Fitting a nanobody to a fungal cell wall beta-glucan synthesis protein

A phenylalanine stood on an exposed strand of our target, offering its ring for packing and its backbone for hydrogen bonding. The target was a protein from the Botryosphaeriaceae fungi, annotated as cell wall beta-glucan synthesis, and the binder was a nanobody. All structures and binding effects here were computed, not measured.

The target sequence was: MYFPTTTLLTGLIASLAAVASAQSGNPITVPAAKQINPAGKPFDIKWEPTTDGKVSLTLWKGATTNLQNITNIAENIDNSGTYTWTPPKSLAKAADYAVKLDAADGSFQYSSQFEISEA

The starting nanobody was: DVQLVESGGGLVQAGGSLRVSCAASGRTIGLEPVGWFRQAPGKEREFVAAIMRNFGRTYYADSVKGRFTISRDSAKNTVYLQMNSLKPEDTAVYYCAALDPRRWGNVNEKDSYDYWGQGTQVTVSS

Co-folded model of the target and the binder:
Amino acid sequence: MYFPTTTLLTGLIASLAAVASAQSGNPITVPAAKQINPAGKPFDIKWEPTTDGKVSLTLWKGATTNLQNITNIAENIDNSGTYTWTPPKSLAKAADYAVKLDAADGSFQYSSQFEISEA
Amino acid sequence: DVQLVESGGGLVQAGGSLRVSCAASGRTIGLEPVGWFRQAPGKEREFVAAIMRNFGRTYYADSVKGRFTISRDSAKNTVYLQMNSLKPEDTAVYYCAALDPRRWGNVNEKDSYDYWGQGTQVTVSS
């Protein structure tokens, strides 16, 4: 019988790595869910790099079934895992913002929704 | 609850042009991205092009760059694929596809898409 312990171990490791890689596509860790960021005050957007090539960051707002693209944050930056952003003071104050990361290979990732508050 | 209907396929001579359309109906607000895939007989369905609403971002397969242009008419809920300088190897059934917003995905991968049209045949004769 050729289905011994080796297949089980390989299957487990490959399954975990594949799920993490497919779901993690540069996962954004900051802003965290419901994090409050005052307009006009800089904060670091953070993610865990997993792809080659440049990335782009954009700001979105709204219900998760109907997010609206609000503005660029950064286009074609190094995939370093961090970017310091100052939300414009003109942004509407709301708690349904999300950052989207787009990678050169066509993958994309959204942050959890967060708040932009008054300065 | 989302329906995608392709149209505009047909027979065209090599070097010619053709525009295919993807009309969306039902719950269409928030659909992103919209992509075009194609499938030739005996081959896997392959990525052609995709368009997103974030500042007109588009993606193309290398085999079609410079010849194909994807565009969107938001008022009509319609996405177009303008195919110029057609070659016999462009012969395929062309499918449009869309996905609900989600936390992550890849516009180049057919498995990222939730909704598919029935396809429209494009045949390029030599």
């Amino acid at each position: 019988m050729y289905f011994p312990t080796t297949t089980l171990l390989t299957g487990l490791i490959a399954s975990l790595a594949a799920v993490a890689s497919a779901q993690s596509g540069n996962p954004i860790t900051v802003p965290a869910a419901k994090q409050i960021n005052p307009a006009g005050k800089p904060f670091d957007i953070k993610w865990e790099p997993t792809t080659d090539g440049k990335v782009s960051l954009t700001l979105w707002k709204g219900a998760t079934t109907n997010l609206q693209n609000i503005t660029n944050i950064a286009e074609n930056i190094d995939n370093s895992g961090t970017y310091t952003w100052t939300p414009p003071k003109s942004l509407a104050k709301a708690a349904d913002y999300a950052v989207k990361l787009d990678a050169a290979d066509g993958s994309f990732q959204y942050s959890s929704q967060f708040e932009i508050s008054e300065a | 609850d989302v329906q995608l209907v392709e149209s505009g396929g047909g027979l065209v001579q090599a070097g010619g042009s053709l525009r295919v359309s993807c009309a969306a109906s039902g719950r269409t607000i928030g659909l992103e991205p919209v992509g075009w895939f194609r499938q030739a007989p005996g081959k896997e369905r392959e990525f052609v092009a995709a368009i997103m609403r974030n500042f007109g971002r588009t993606y193309y397969a290398d085999s079609v760059k410079g010849r194909f242009t994807i565009s969107r008419d938001s008022a009509k809920n319609t996405v177009y694929l303008q195919m110029n300088s057609l070659k016999p190897e462009d012969t395929a059934v062309y499918y449009c596809a869309a996905l609900d917003p989600r936390r992550w995905g890849n516009v180049n991968e057919k498995d990222s898409y939730d909704y598919w049209g029935q396809g429209t045949q494009v045949t390029v004769s030599s």

Residues were numbered sequentially along each chain, without an antibody scheme. That phenylalanine was target F108. In the nanobody's CDR3, L99 and V107 lay against it, while G105 and V107 paired backbone to backbone with target F108 and G106. CDR2 reached target T58, N72, D102 and G106. Each mutant was made from, and compared with, the best design so far, called the template.

1. We began in CDR3 with W104M and N108F. The tryptophan had rested on target A22, Q23 and Q109, and the asparagine had hydrogen-bonded to the backbone of target D105. Predicted binding was weaker, so the start remained the template. The mutant could not be placed reliably on the target, which left no contacts to explain the loss or to single out either change.

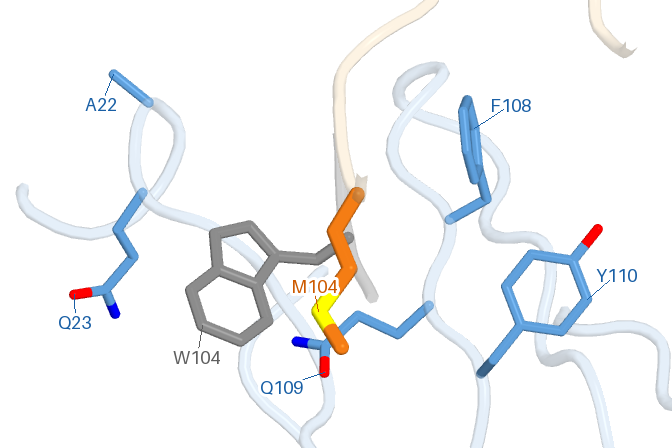
W104M is shown near target A22, Q23 and Q109, with the old side chain gray, the new one orange and target residues blue. Dashes in these pictures mark polar contacts in a single prediction; only those that persist from model to model count as bonds in the text.

2. I29S and E32D altered two CDR1 residues that had no consistent contact with the target. This mutant had stronger predicted binding and became the template. S29 hydrogen-bonded to target Q68, while D32 lay against target W60 and formed a salt bridge with target K100. Binder M52 gained contact with target F108 as binder V107 lost it. The shorter acid plausibly held its charge where the lysine could meet it, though the serine may also have contributed.

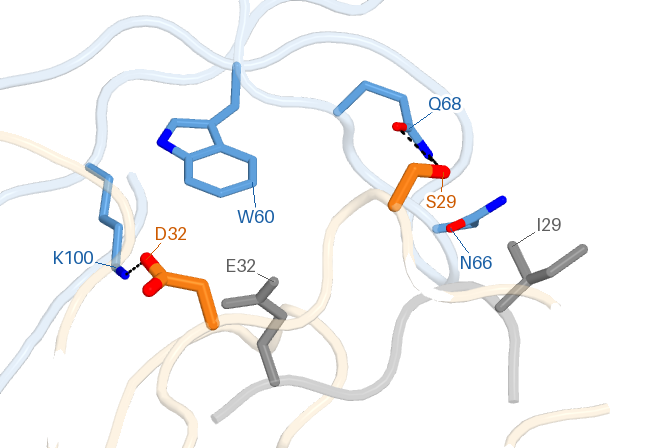
E32D and I29S are shown with target W60, N66, Q68 and K100.

3. Next came N54S in CDR2 and G105K in CDR3. In this template N54 touched target T58 and hydrogen-bonded to target N69 and N72, and G105 paired with the backbone of target F108. Predicted binding was far weaker, and both changes were dropped. S54 hydrogen-bonded to target T58 and D102, and K105 kept the backbone pairing while also pressing on F108. Those contacts did not explain so large a loss. A long side chain may have strained a backbone suited to glycine, but that change was not tested alone.

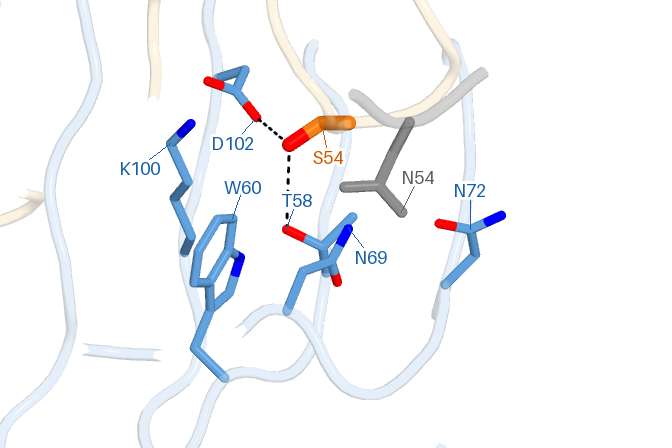
N54S is shown among target T58, N69, N72 and D102.

4. This mutant combined R53S, R103I and V107Y. R53 had only grazed target N69. R103 had hydrogen-bonded to target Q109 and the backbone of Y110, and V107 had lain against target G106, paired with its backbone. The result was much weaker predicted binding, and the template stood. No dependable model of the complex emerged. Isoleucine could not have made arginine's side-chain hydrogen bonds, and tyrosine might have crowded the strand pairing, but any of the three changes could have been responsible.

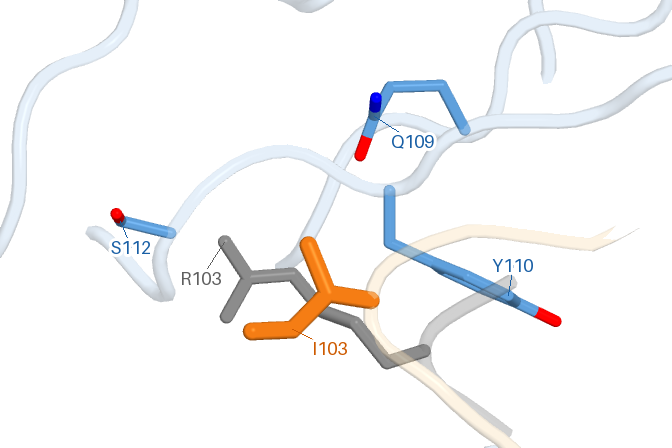
R103I is shown beside target Q109, Y110 and S112.

5. S29L, R53H and R57K went in together. S29 had hydrogen-bonded to target Q68, R53 had brushed target N69, and R57 had hydrogen-bonded to target N76. Binding was predicted to be weaker, and none was kept. L29 touched Q68 without a hydrogen bond, H53 settled against N69, and K57 still bonded to N76. The lost polar contact may have mattered, as may lysine's narrower options for hydrogen bonding compared with arginine's, but the effects could not be separated.

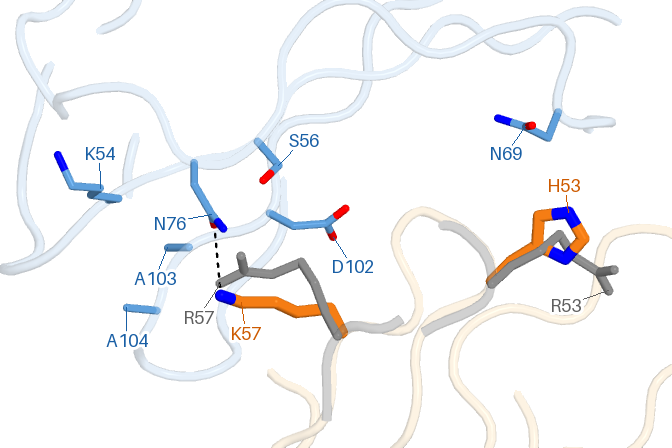
R57K and R53H are shown with target S56, N69, N76 and D102.

6. F55L was a single change in CDR2, where the ring had spread across target S56, T58, N72, A74 and E75. Predicted binding weakened, so phenylalanine stayed. Leucine reached T58, N72 and E75 but missed S56 and A74. Elsewhere, binder R57 met target D102, and binder N106 left target G106. In this template, at least, the broad ring seemed to cover the strands better than a smaller, branched side chain.

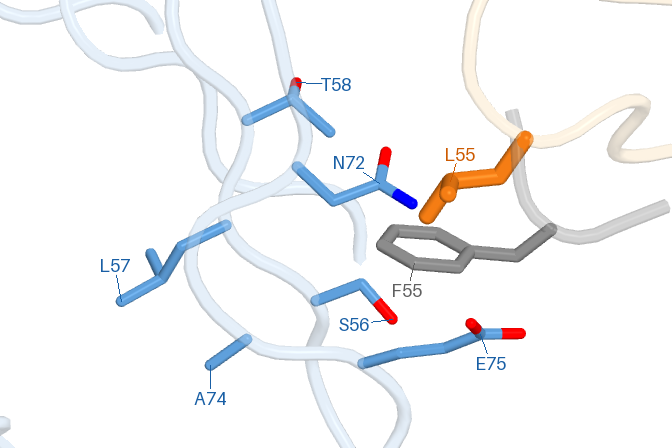
F55L is shown against target S56, T58, N72, A74 and E75.

7. R102G removed a CDR3 side chain that had made only glancing contact with target F108 and Y110. Predicted binding came out stronger, giving us a new template. The backbone of G102 hydrogen-bonded to Y110, and binder V107 returned to F108. Binder S29 lost its bond to target Q68, and binder R103 lost its backbone pairing with Y110. Since the change came alone, the credit was clear. Glycine probably let the loop settle against the target once the bulky, little-used arginine was gone.

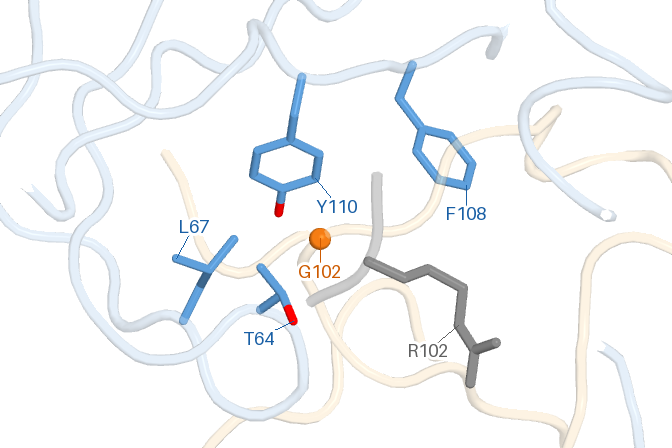
R102G is shown with target T64, L67, F108 and Y110.

8. We then had G30S, P101A and W104E. G30 had skimmed target N66 and Q68, P101 had sat against target W60, N66 and L67, and W104 had touched target S24 and Q109. Stronger predicted binding carried all three into the template. S30 hydrogen-bonded to N66. A101 still touched W60 and L67, and now made backbone hydrogen bonds with N66 and L67, while E104 kept contact with Q109. Proline lacks a backbone NH, so alanine plausibly allowed pairing with this target loop, although its share of the gain was not isolated. The tryptophan was evidently dispensable in this combination.

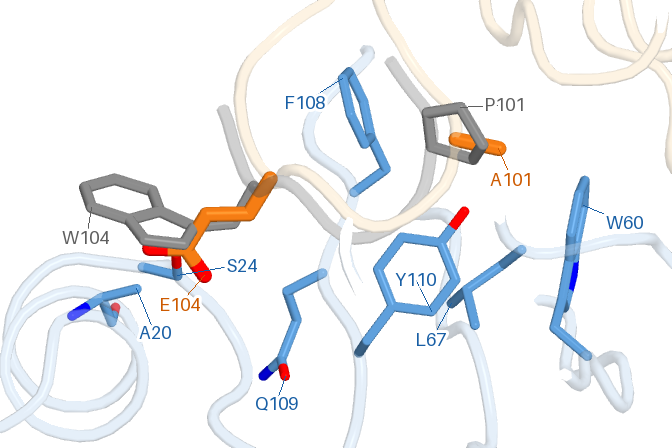
P101A and W104E are shown with target S24, W60, L67 and Q109.

9. The next mutant carried N54V, N108Y and K110A. By now binder N54 lay against target T58 and W60 and hydrogen-bonded to target K100 and D102. Binder N108 bonded to the backbone of target D105, and binder K110 had no lasting contact. Predicted binding was about the same, and the template was retained. V54 touched target T58 and N69, and Y108 rested on target D105 and G106. Binder Y59 also lost its hydrogen bond to target A103. New packing may have offset the lost hydrogen bonds, or those bonds may have been worth little.

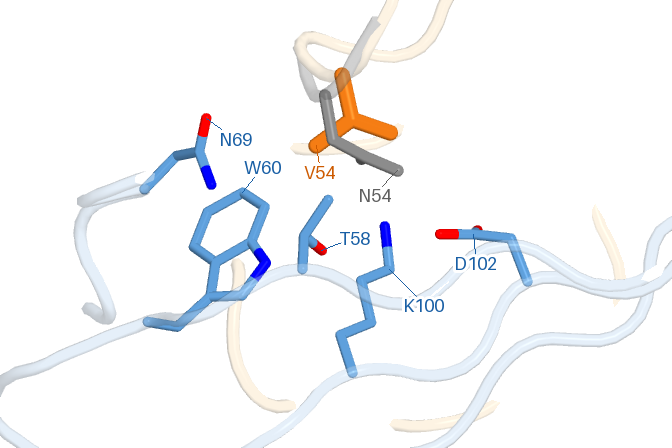
N54V is shown among target T58, W60, N69, K100 and D102.

10. D100I replaced a CDR3 aspartate that had scarcely reached target T65. It left predicted binding essentially unchanged and was not adopted. The isoleucine leaned on target N66, binder S29 regained its bond to target Q68, and binder N54 slipped off target W60. A hydrophobic side chain probably had little to gain beside these polar loop residues.

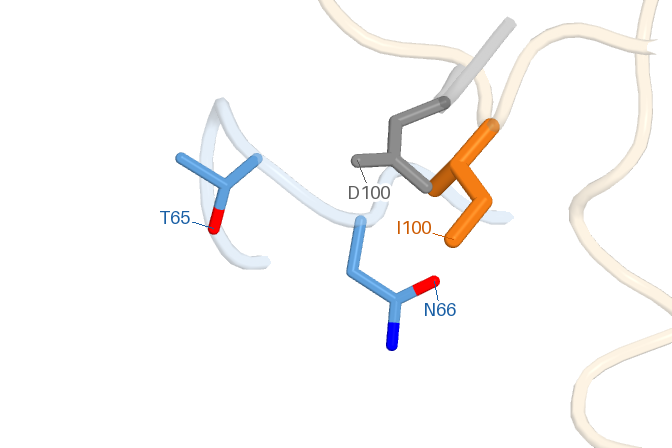
D100I is shown next to target T65 and N66.

11. K110A was then made alone, at a binder position with no regular partner on the target. Predicted binding held level, and the template kept its lysine. Alanine found no partner either, although binder D100 came to rest on target T65. The position appeared to lie outside the interface.

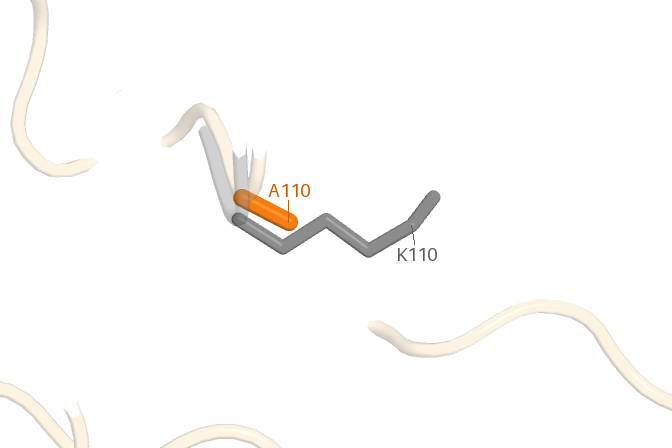
K110A is shown with no target residue close enough to be drawn.

12. P33K in CDR1 was paired with N106Q in CDR3. P33 had lain against target F108, and N106 had touched target G106 and S107 while bonding to the backbone of target D105. Predicted binding became far weaker, and the mutant was set aside. K33 still touched F108 and formed a salt bridge with target D102, but it sat near the positive target K100. Binder D32, in turn, came close to the negative D102. Binder D32 and N54 both lost target W60, and binder M52 lost F108. Q106 bonded to the backbones of D105 and S107. Repulsion and disturbed packing around the new lysine seemed the likelier cause, though the glutamine could not be excluded.

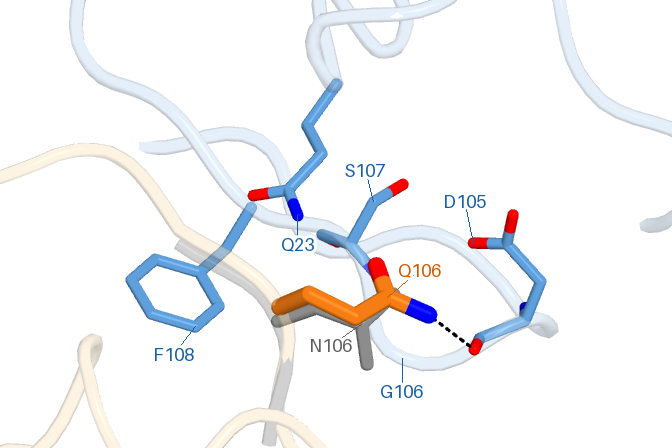
N106Q is shown with target D105, G106, S107 and F108.

13. N106S came with D114N. Binder N106 had held the backbone of target D105 and touched target G106 and S107, whereas D114 had no stable contact. We saw about the same predicted binding and kept the template. S106 lost the hydrogen bond and only brushed target G106, S107 and F108. Binder N54 switched its hydrogen bonds from target K100 and D102 to N69 and N72, and binder S29 bonded to target Q68. Either the asparagine at 106 contributed little, or these shifts made up for it.

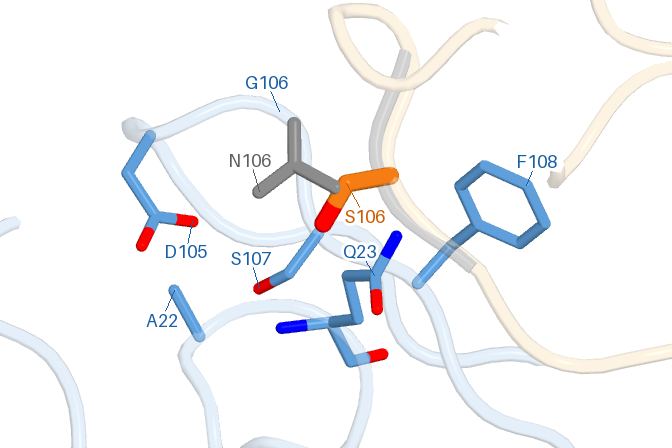
N106S is shown near target Q23, D105, G106, S107 and F108.

14. N54V returned, now with D100Q. N54 had touched target T58 and W60 and bonded to target K100 and D102, while binder D100 had grazed target T65. There was no clear difference in predicted binding, and neither change was carried forward. V54 fitted against target T58, W60 and N69, and Q100 hardly reached target T65 and N66. Both valine mutants thus suggested that packing could stand in for hydrogen bonds at position 54.

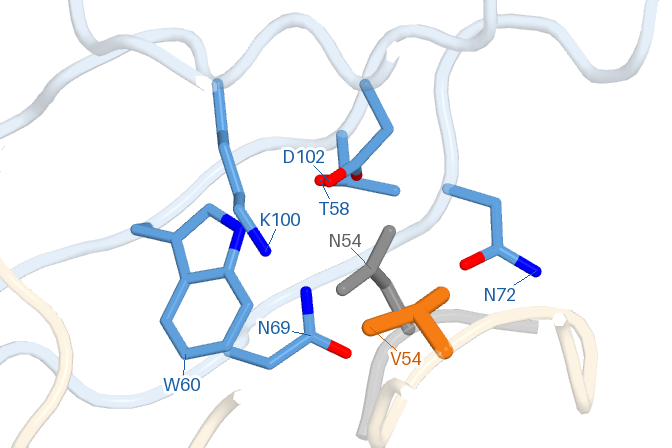
N54V is shown with target T58, W60, N69, N72, K100 and D102.

15. F55L was tried again on the current template, where the ring still covered target S56, T58, N72, A74 and E75. This time predicted binding was roughly unchanged, and the template stayed. Leucine touched only N72 and E75, while binder D100 met target T65. The contacts did not explain why the earlier penalty had gone. Perhaps the changes adopted since then had made the interface less dependent on this ring.

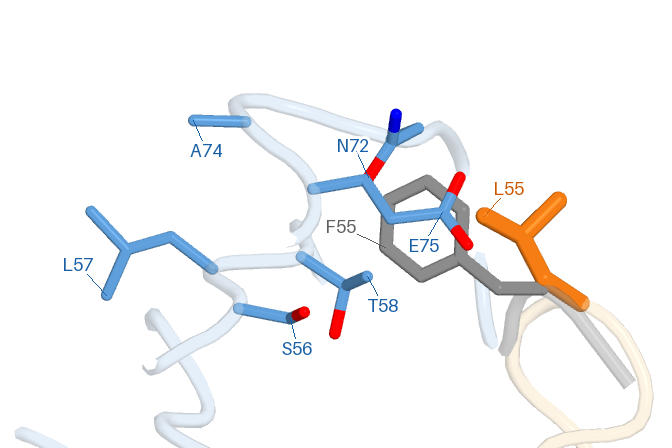
F55L is shown beside target S56, T58, N72, A74 and E75.

The best design was mutant 8, which carried I29S, G30S, E32D, P101A, R102G and W104E. Its predicted binding was far stronger than the starting nanobody's, and its interface was modelled with confidence.

Its sequence was: DVQLVESGGGLVQAGGSLRVSCAASGRTSSLDPVGWFRQAPGKEREFVAAIMRNFGRTYYADSVKGRFTISRDSAKNTVYLQMNSLKPEDTAVYYCAALDAGREGNVNEKDSYDYWGQGTQVTVSS

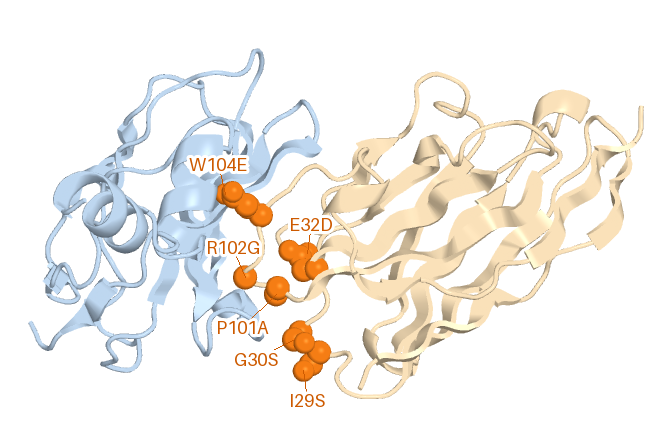
The whole final complex is shown with the target pale blue, the binder pale orange and the side chains that differ from the start as orange spheres.

So what did this target want from a binder? The predictions favored a CDR3 that brought its backbone to the surface. Alanine at binder position 101 paired with target N66 and L67, glycine at 102 bonded to target Y110, and G105 and V107 paired with the strand bearing target F108. The hydrophobic binder residues P33, M52, L99 and V107 surrounded that phenylalanine.

In CDR1, the predictions favored short polar side chains, with S30 meeting target N66 and D32 meeting target W60 and K100. In CDR2, the ring of F55 was the safer choice across templates, and R57 and Y59 supplied polar contacts nearby. Binder positions 54, 100, 106, 108, 110 and 114 each accepted at least one substitute with little predicted effect.

The changes to avoid were those in the mutants with far weaker predicted binding, though each came with others and so remained only a suspect. Chief among them were a positive charge at binder position 33 beside target K100, a hydrophobic replacement for binder R103, and bulky side chains at binder positions 105 and 107, where the two backbones met.